# A minibinder against the RRM domain of Multiple RNA-binding domain-containing protein 1

The binder covers the β-sheet face of an RNA recognition motif (RRM) from Multiple RNA-binding domain-containing protein 1 of Cryptococcus neoformans var. neoformans serotype D. Aromatic and aliphatic side chains lie exposed on the strands, bordered by lysines, arginines and aspartates. The binder is a helical protein of 77 residues that meets this surface with helices 1 and 4. All structures and outcomes here are computed by a predictive model, and none comes from a binding measurement.

Target sequence: SRLIFLNLPSTLNPDTFRKTLLSPATLKSTTITDTKLVPKRRFAFVGYKDAEEAQKVKEWFDGTYAFGGGKVKVDFVKD

Starting binder sequence: SSSFNWREFGEMLVDLIEAFEVDPEAARRLRSALKEKSEEELREIVLRYIVYVLERGGASRSDIESALRYGAEEYAQ

Here is the predicted structure of the unmutated complex.
Amino acid sequence: SRLIFLNLPSTLNPDTFRKTLLSPATLKSTTITDTKLVPKRRFAFVGYKDAEEAQKVKEWFDGTYAFGGGKVKVDFVKD
Amino acid sequence: SSSFNWREFGEMLVDLIEAFEVDPEAARRLRSALKEKSEEELREIVLRYIVYVLERGGASRSDIESALRYGAEEYAQ
Repeated sequence: SRLIFLNLPSTLNPDTFRKTLLSPATLKSTTITDTKLVPKRRFAFVGYKDAEEAQKVKEWFDGTYAFGGGKVKVDFVKD
Repeated sequence: SSSFNWREFGEMLVDLIEAFEVDPEAARRLRSALKEKSEEELREIVLRYIVYVLERGGASRSDIESALRYGAEEYAQ
């Protein structure tokens, strides 16, 4: 399952992004299959091994300021 | 009659084509059109590139489509 993250800081680098995604205790066990960060456009895509993990991540980050910028929007990538 | 900003949407599309490595030549051609064409001309051009990029996106098509959907919301007026 895949998430899109919107309204990310344009200064965000891939290492910081990945570290933040795994920093909550409840998310340390999640398995990120791939990331695509586009800082210029302030969005990213993150793959997870299953929808249950992706849902936890969405619930944790959506509507938060966790990446040090504006309020982040997180949603499922639709097929 | 729409006030949709086709130039800004087109610039986003160039960045998506490059980020997902869809087709470097397509990115170059679209960038040139964005510099040289009027706003009126850009609507049809950008729409054609949207179709092309989604057809060529492969495994990345769903990601590209999601980015385009959110981008369309941002640039609509």

## Helix 4 and the edge of the sheet

The first design carries Pro24→Ala + Ser62→Arg + Ser66→Thr, and predicted binding is improved over the start. Both serines sit on helix 4 and only graze the target. Arg62 reaches target Asp79 to form a salt bridge, while Thr66, larger by a methyl group, settles against target Ile4, Phe45 and Val77. Binder Ala67 also gains contact with Phe45. Position 24, in helix 2, stays off the interface, so the helix 4 swaps are the likelier contributors, though none is tested alone. All three are carried forward.

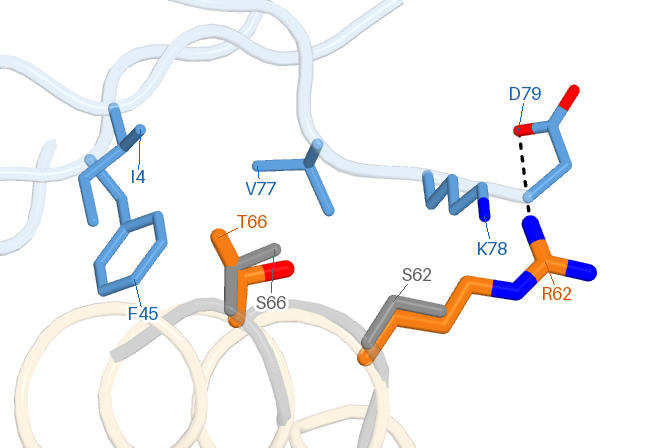
Ser66→Thr and Ser62→Arg near target Ile4, Phe45, Val77 and Asp79, with old side chains in gray, new ones in orange and target residues in blue. Each close-up shows one of several predicted models, with close polar atoms joined by dashes; the discussion ignores those that don't recur across predictions.

With Glu11→Tyr + Asp63→Phe + Thr66→Met, predicted binding is sharply reduced from the best design so far. Beforehand, binder Glu11 has a backbone hydrogen bond with target Arg41, Asp63 pairs with target Arg2, and Thr66 fits against the sheet. Afterwards the binder cannot be placed reliably. A lost charge pair or crowding by the larger side chains could be responsible, and the swaps are dropped.

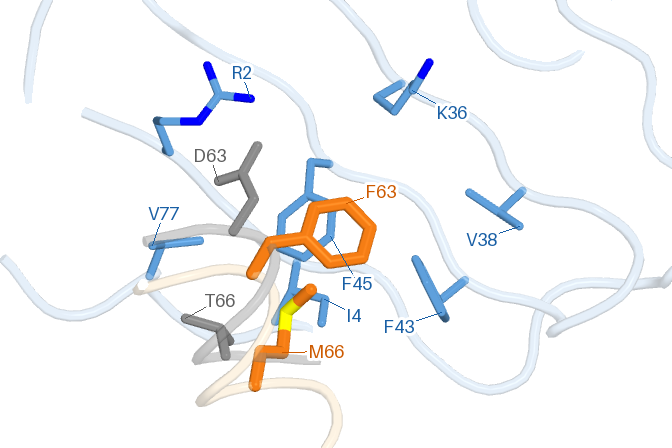
Asp63→Phe and Thr66→Met overlaid on the earlier pose, with target residues including Arg2, Ile4, Phe45 and Val77.

## Helix 1 and the surface around target Arg41 and Phe43

Asp15→Asn, in helix 1, is predicted to be severely damaging. The aspartate forms salt bridges with target Lys40 and Arg41, and with asparagine there is no dependable bound arrangement. The two side chains are nearly the same size and shape, which suggests that this basic patch needs the negative charge. Asp15 stays.

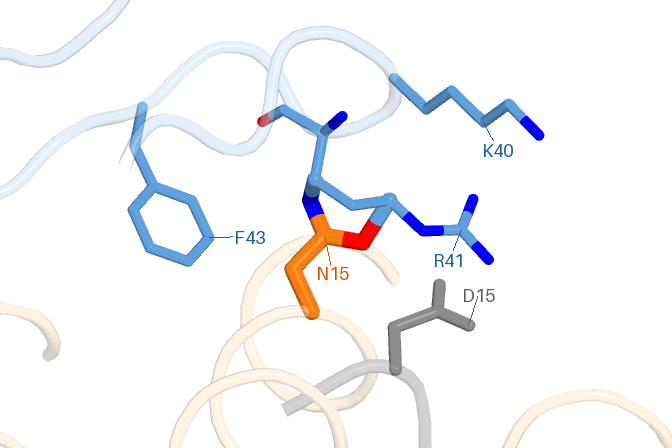
Asp15→Asn beside target Lys40, Arg41 and Phe43.

One helical turn away, Met12→Tyr is predicted to be advantageous. Methionine lies against target Arg41, and tyrosine keeps that contact while also reaching target Phe43. A flat aromatic ring suits both an arginine and a phenylalanine as neighbors, so it plausibly links the basic patch to the hydrophobic center. Tyr12 joins the best design so far.

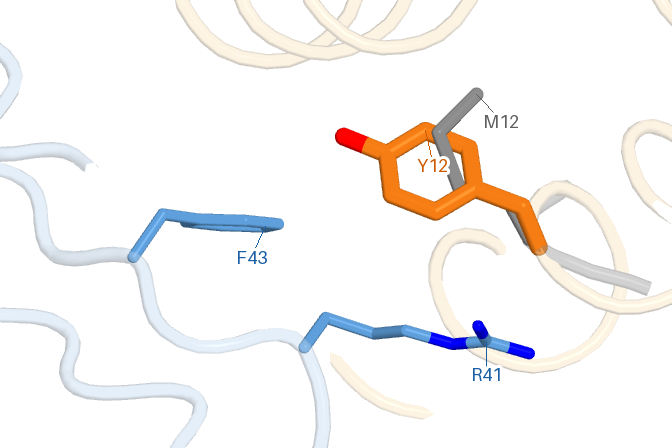
Met12→Tyr beside target Arg41 and Phe43.

## The sheet and its charged border

Phe20→Val + Asp63→Gln + Tyr70→Phe greatly reduces predicted binding. Binder Phe20, in helix 1, rests against target Lys36 and Phe45, while Tyr70, in helix 4, covers target Ile4 and Leu6 and hydrogen-bonds to Asp75. The swaps remove the ring at 20, the charge facing target Arg2 and the hydroxyl at 70. The resulting complex is too uncertain to show which loss matters most, and the design is set aside.

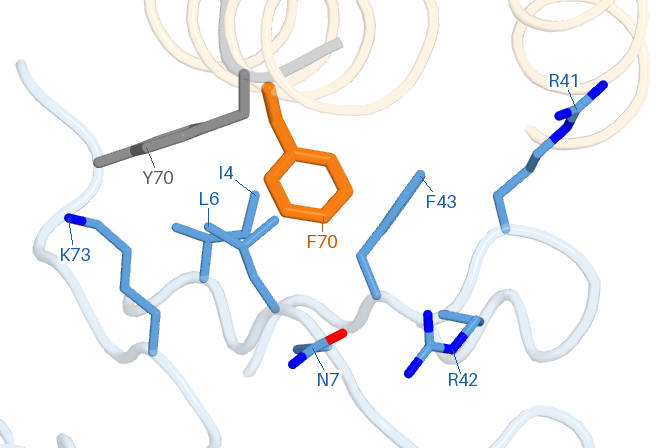
Tyr70→Phe superimposed on the earlier pose, with target residues including Ile4, Leu6 and Lys73.

For Glu11→Asn + Asp15→Glu + Arg62→Leu, predicted binding is also much reduced, although the binder still docks. Asn11 loses the backbone hydrogen bond with target Arg41. Glu15 keeps the salt bridge to Arg41 but not the one to Lys40, hinting that reach matters here as well as charge. Leu62 still touches target Asp79 but offers it no complementary charge. Any of these could contribute, and none is kept.

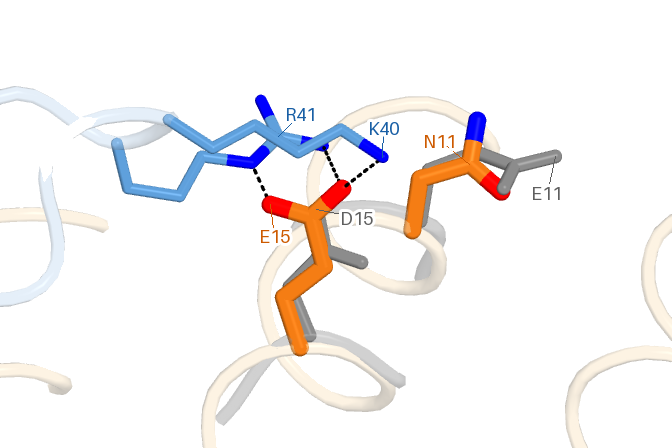
Asp15→Glu and Glu11→Asn with target Lys40 and Arg41.

The single swap Asp15→Gly is predicted to be highly damaging and is discarded. Glycine has no side chain for target Lys40 and Arg41, and the binder's position becomes uncertain. Glycine can also destabilize a helix, but loss of charge is the explanation it shares with asparagine.

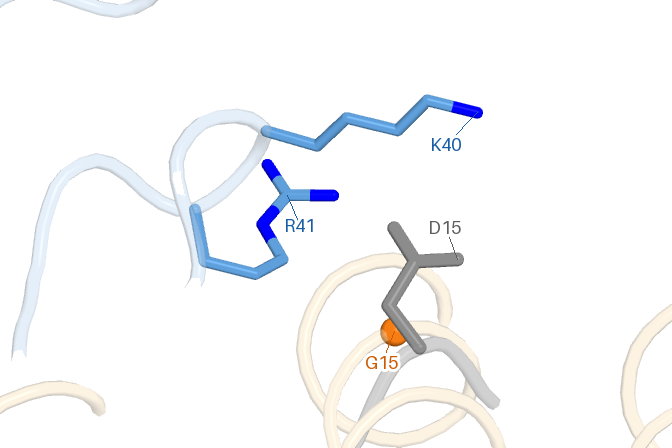
Asp15→Gly with target Lys40 and Arg41.

Binder Tyr75→Phe, in helix 4, leaves predicted binding essentially unchanged. In the best design so far, the tyrosine hydrogen-bonds to target Arg41, whereas phenylalanine only brushes it. That bond appears dispensable, perhaps because helix 1 already engages the arginine. With nothing gained, Tyr75 is retained.

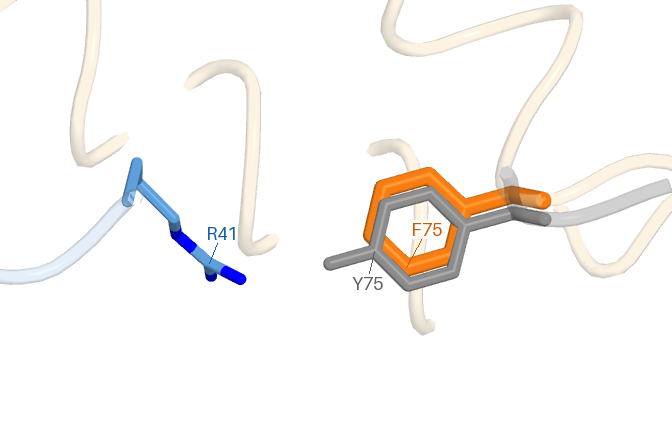
Binder Tyr75→Phe next to target Arg41.

## Binder positions outside the contact surface

Predicted binding is improved by Asn5→Pro + Ser32→Ala + Glu44→Asn. These positions lie in the N-terminal loop, helix 2 and helix 3, respectively, and none engages the target consistently before or after, so contacts do not explain the gain. Proline may stiffen the loop and alanine may favor the helix, but both ideas are conjecture. This becomes the best design so far.

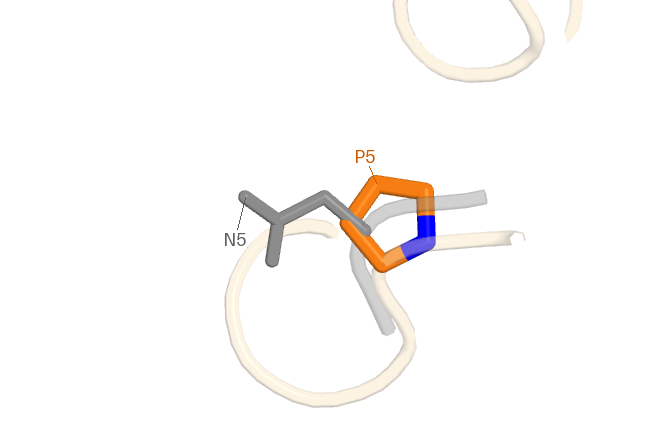
Asn5→Pro, with no target residue near enough to draw.

Leu47→Lys + Arg69→Tyr + Glu73→Lys, in binder helices 3 and 4, is predicted to be tolerated, with no clear change. Neither the old nor the new side chains make lasting contact with the target. Binder Tyr70 picks up a contact with target Lys73 without evident benefit, and the swaps are not carried forward.

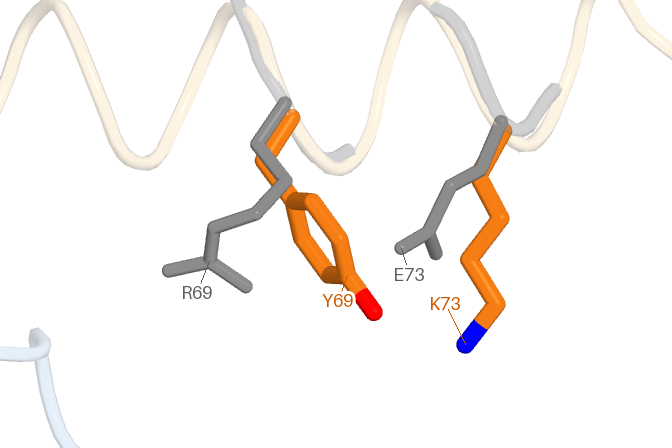
Binder Arg69→Tyr and Glu73→Lys, with no target residue within drawing distance.

## Helices 1 and 4 across the sheet

Leu16→Asn reduces predicted binding by a large margin. The leucine, in helix 1, sits against target Phe43, and the variant has no well-defined placement. A polar amide is probably a poor partner for that ring, since burying it costs hydrogen bonds to water. Leu16 stays.

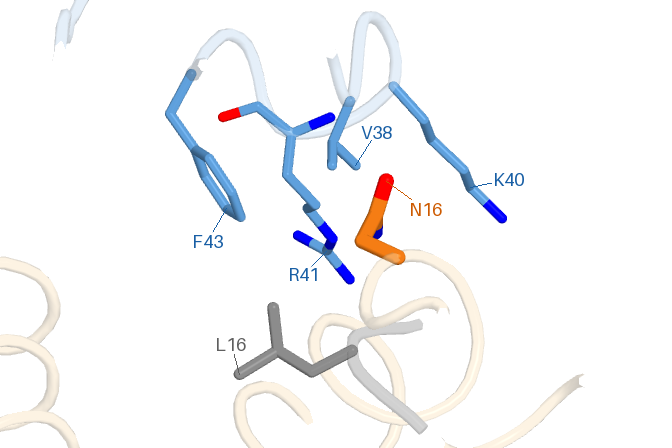
Leu16→Asn laid over the earlier pose, with target Val38, Lys40, Arg41 and Phe43.

The design with Phe20→Leu + Arg62→Ala + Tyr70→Asp shows a steep reduction in predicted binding. It gives up the ring against target Lys36, Phe43 and Phe45, the salt bridge to target Asp79, and the ring over target Ile4 and Leu6. Asp70 might also be repelled by target Asp75, but no trustworthy complex emerges to check this. None of the swaps is adopted.

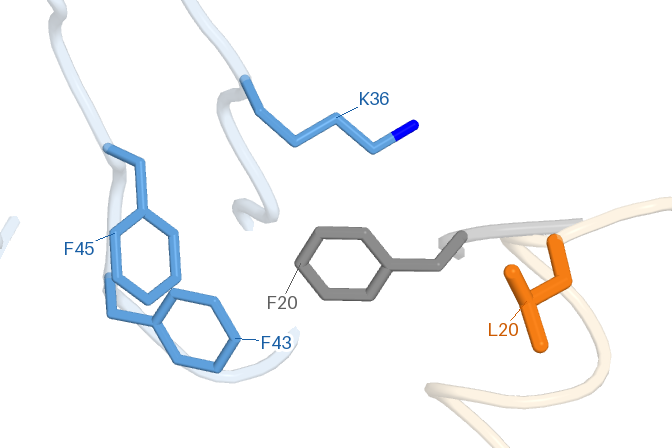
Phe20→Leu overlaid on the earlier pose, with target Lys36, Phe43 and Phe45.

Arg62→Trp + Asp63→Gln + Tyr70→Phe, all in helix 4, is predicted to be strongly damaging. Trp62 leaves target Asp79 and lies against Arg2, Phe45 and Val77. Gln63 still touches target Phe45 but has no salt bridge to Arg2, and Phe70 still covers target Ile4 and Leu6 but loses Asp75. Binder Thr66 also loses contact with Ile4. The new packing apparently cannot make up for these combined, largely polar losses, and the design is dropped.

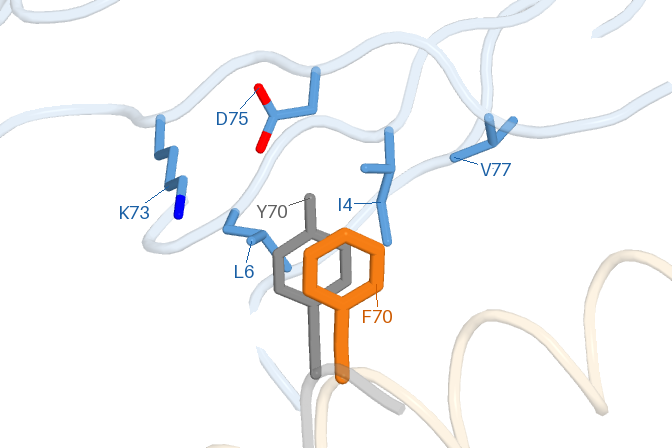
Tyr70→Phe among target Ile4, Leu6, Lys73, Asp75 and Val77.

With Glu11→Asp, predicted binding is about the same. The shorter side chain preserves the charge, and the backbone hydrogen bond with target Arg41 survives, which probably explains the tolerance. Binder Phe20 loses its contact with target Phe43 at no apparent cost. Glu11 remains in place.

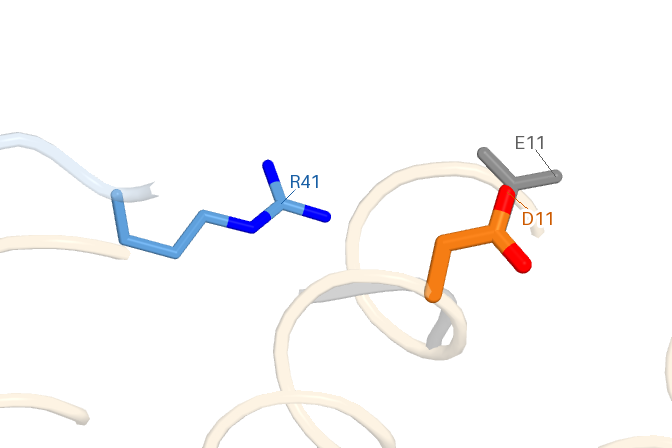
Glu11→Asp next to target Arg41.

On its own, Phe20→Leu reduces predicted binding, though less severely than the combination that included it. Leucine still meets target Lys36 and Phe45 but no longer reaches Phe43. Target Lys36 trades its backbone hydrogen bond with binder Ala19 for bonds to binder Ser60 and Asp63, and binder Tyr70 gains contact with target Lys73. The previous design loses the same Phe43 contact harmlessly, so the cost more likely reflects poorer filling by the smaller side chain or the rearrangement around Lys36. Phe20 is kept.

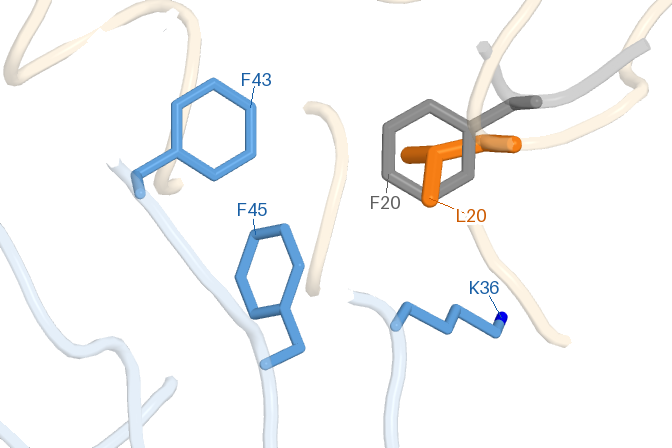
Phe20→Leu with target Lys36, Phe43 and Phe45.

Leu16→Glu + Ala67→Gly + Tyr70→Trp is predicted to be very damaging and is not taken forward. Binder Leu16 and Ala67 both touch target Phe43, with Ala67 also meeting Phe45, and Tyr70 bonds to target Asp75. The variant cannot be positioned with any certainty. A charge against the aromatic patch, a glycine within helix 4 and a bulkier ring lacking the hydroxyl are all plausible causes.

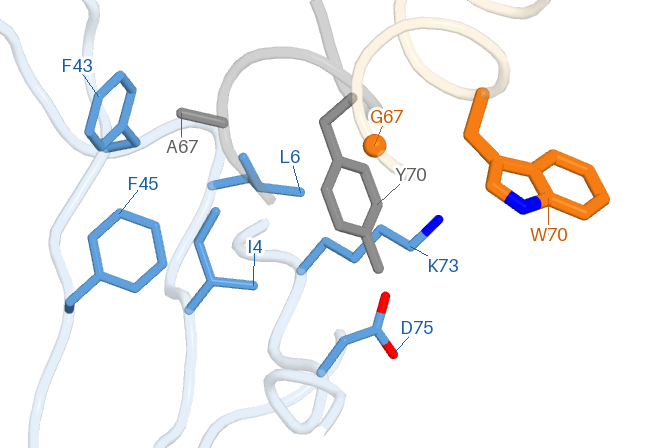
Tyr70→Trp and Ala67→Gly superimposed on the earlier pose, with target residues including Ile4, Leu6, Phe43, Phe45 and Asp75.

## Helix 3

Glu39→Asp leaves predicted binding effectively unchanged. Neither side chain has a persistent contact with the target and the charge is conserved, which is consistent with a neutral result. Glu39 stays.

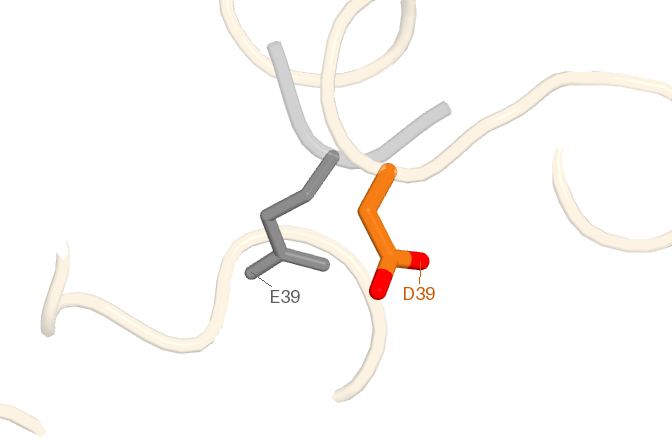
Glu39→Asp, with no target residue close enough to show.

## The whole interface

The best design overall carries Asn5→Pro + Met12→Tyr + Pro24→Ala + Ser32→Ala + Glu44→Asn + Ser62→Arg + Ser66→Thr. Its predicted binding is greatly improved over the start, and its interface is modelled with confidence.

Final binder sequence: SSSFPWREFGEYLVDLIEAFEVDAEAARRLRAALKEKSEEELRNIVLRYIVYVLERGGASRRDIETALRYGAEEYAQ

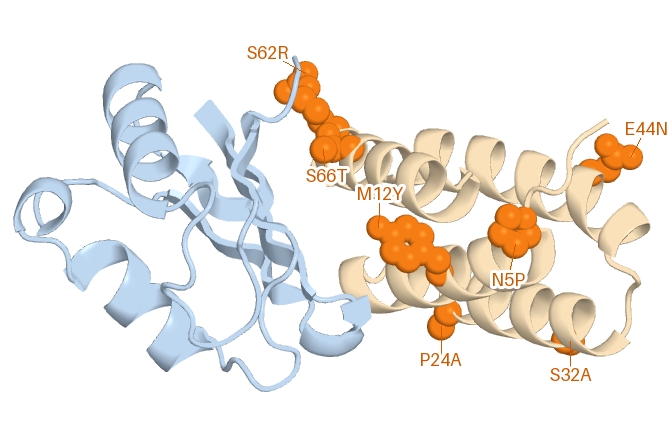
The final complex, with the target in pale blue, the binder in pale orange and side chains that differ from the start as orange spheres.

On helix 1, the predictions favor an aspartate at 15 facing target Lys40 and Arg41, with Tyr12, Leu16 and Phe20 covering the patch formed by target Phe43 and Phe45. Each of these preferences is supported by a single swap. Position 11 accepts either acidic residue, and Ala19, never varied, meets target Lys36 and Val38.

On helix 4, they favor compact Thr66 and Ala67 against the sheet, flanked by polar partners for its border: Arg62 for target Asp79, Asp63 for target Arg2, and Tyr70 for target Asp75, its ring lying over Ile4 and Leu6. These preferences come from combined swaps and are individually less certain.

The predictions argue against removing the charge at 15, putting a polar residue at 16, shrinking the side chain at 20, or trading the polar pairings of helix 4 for hydrophobic bulk.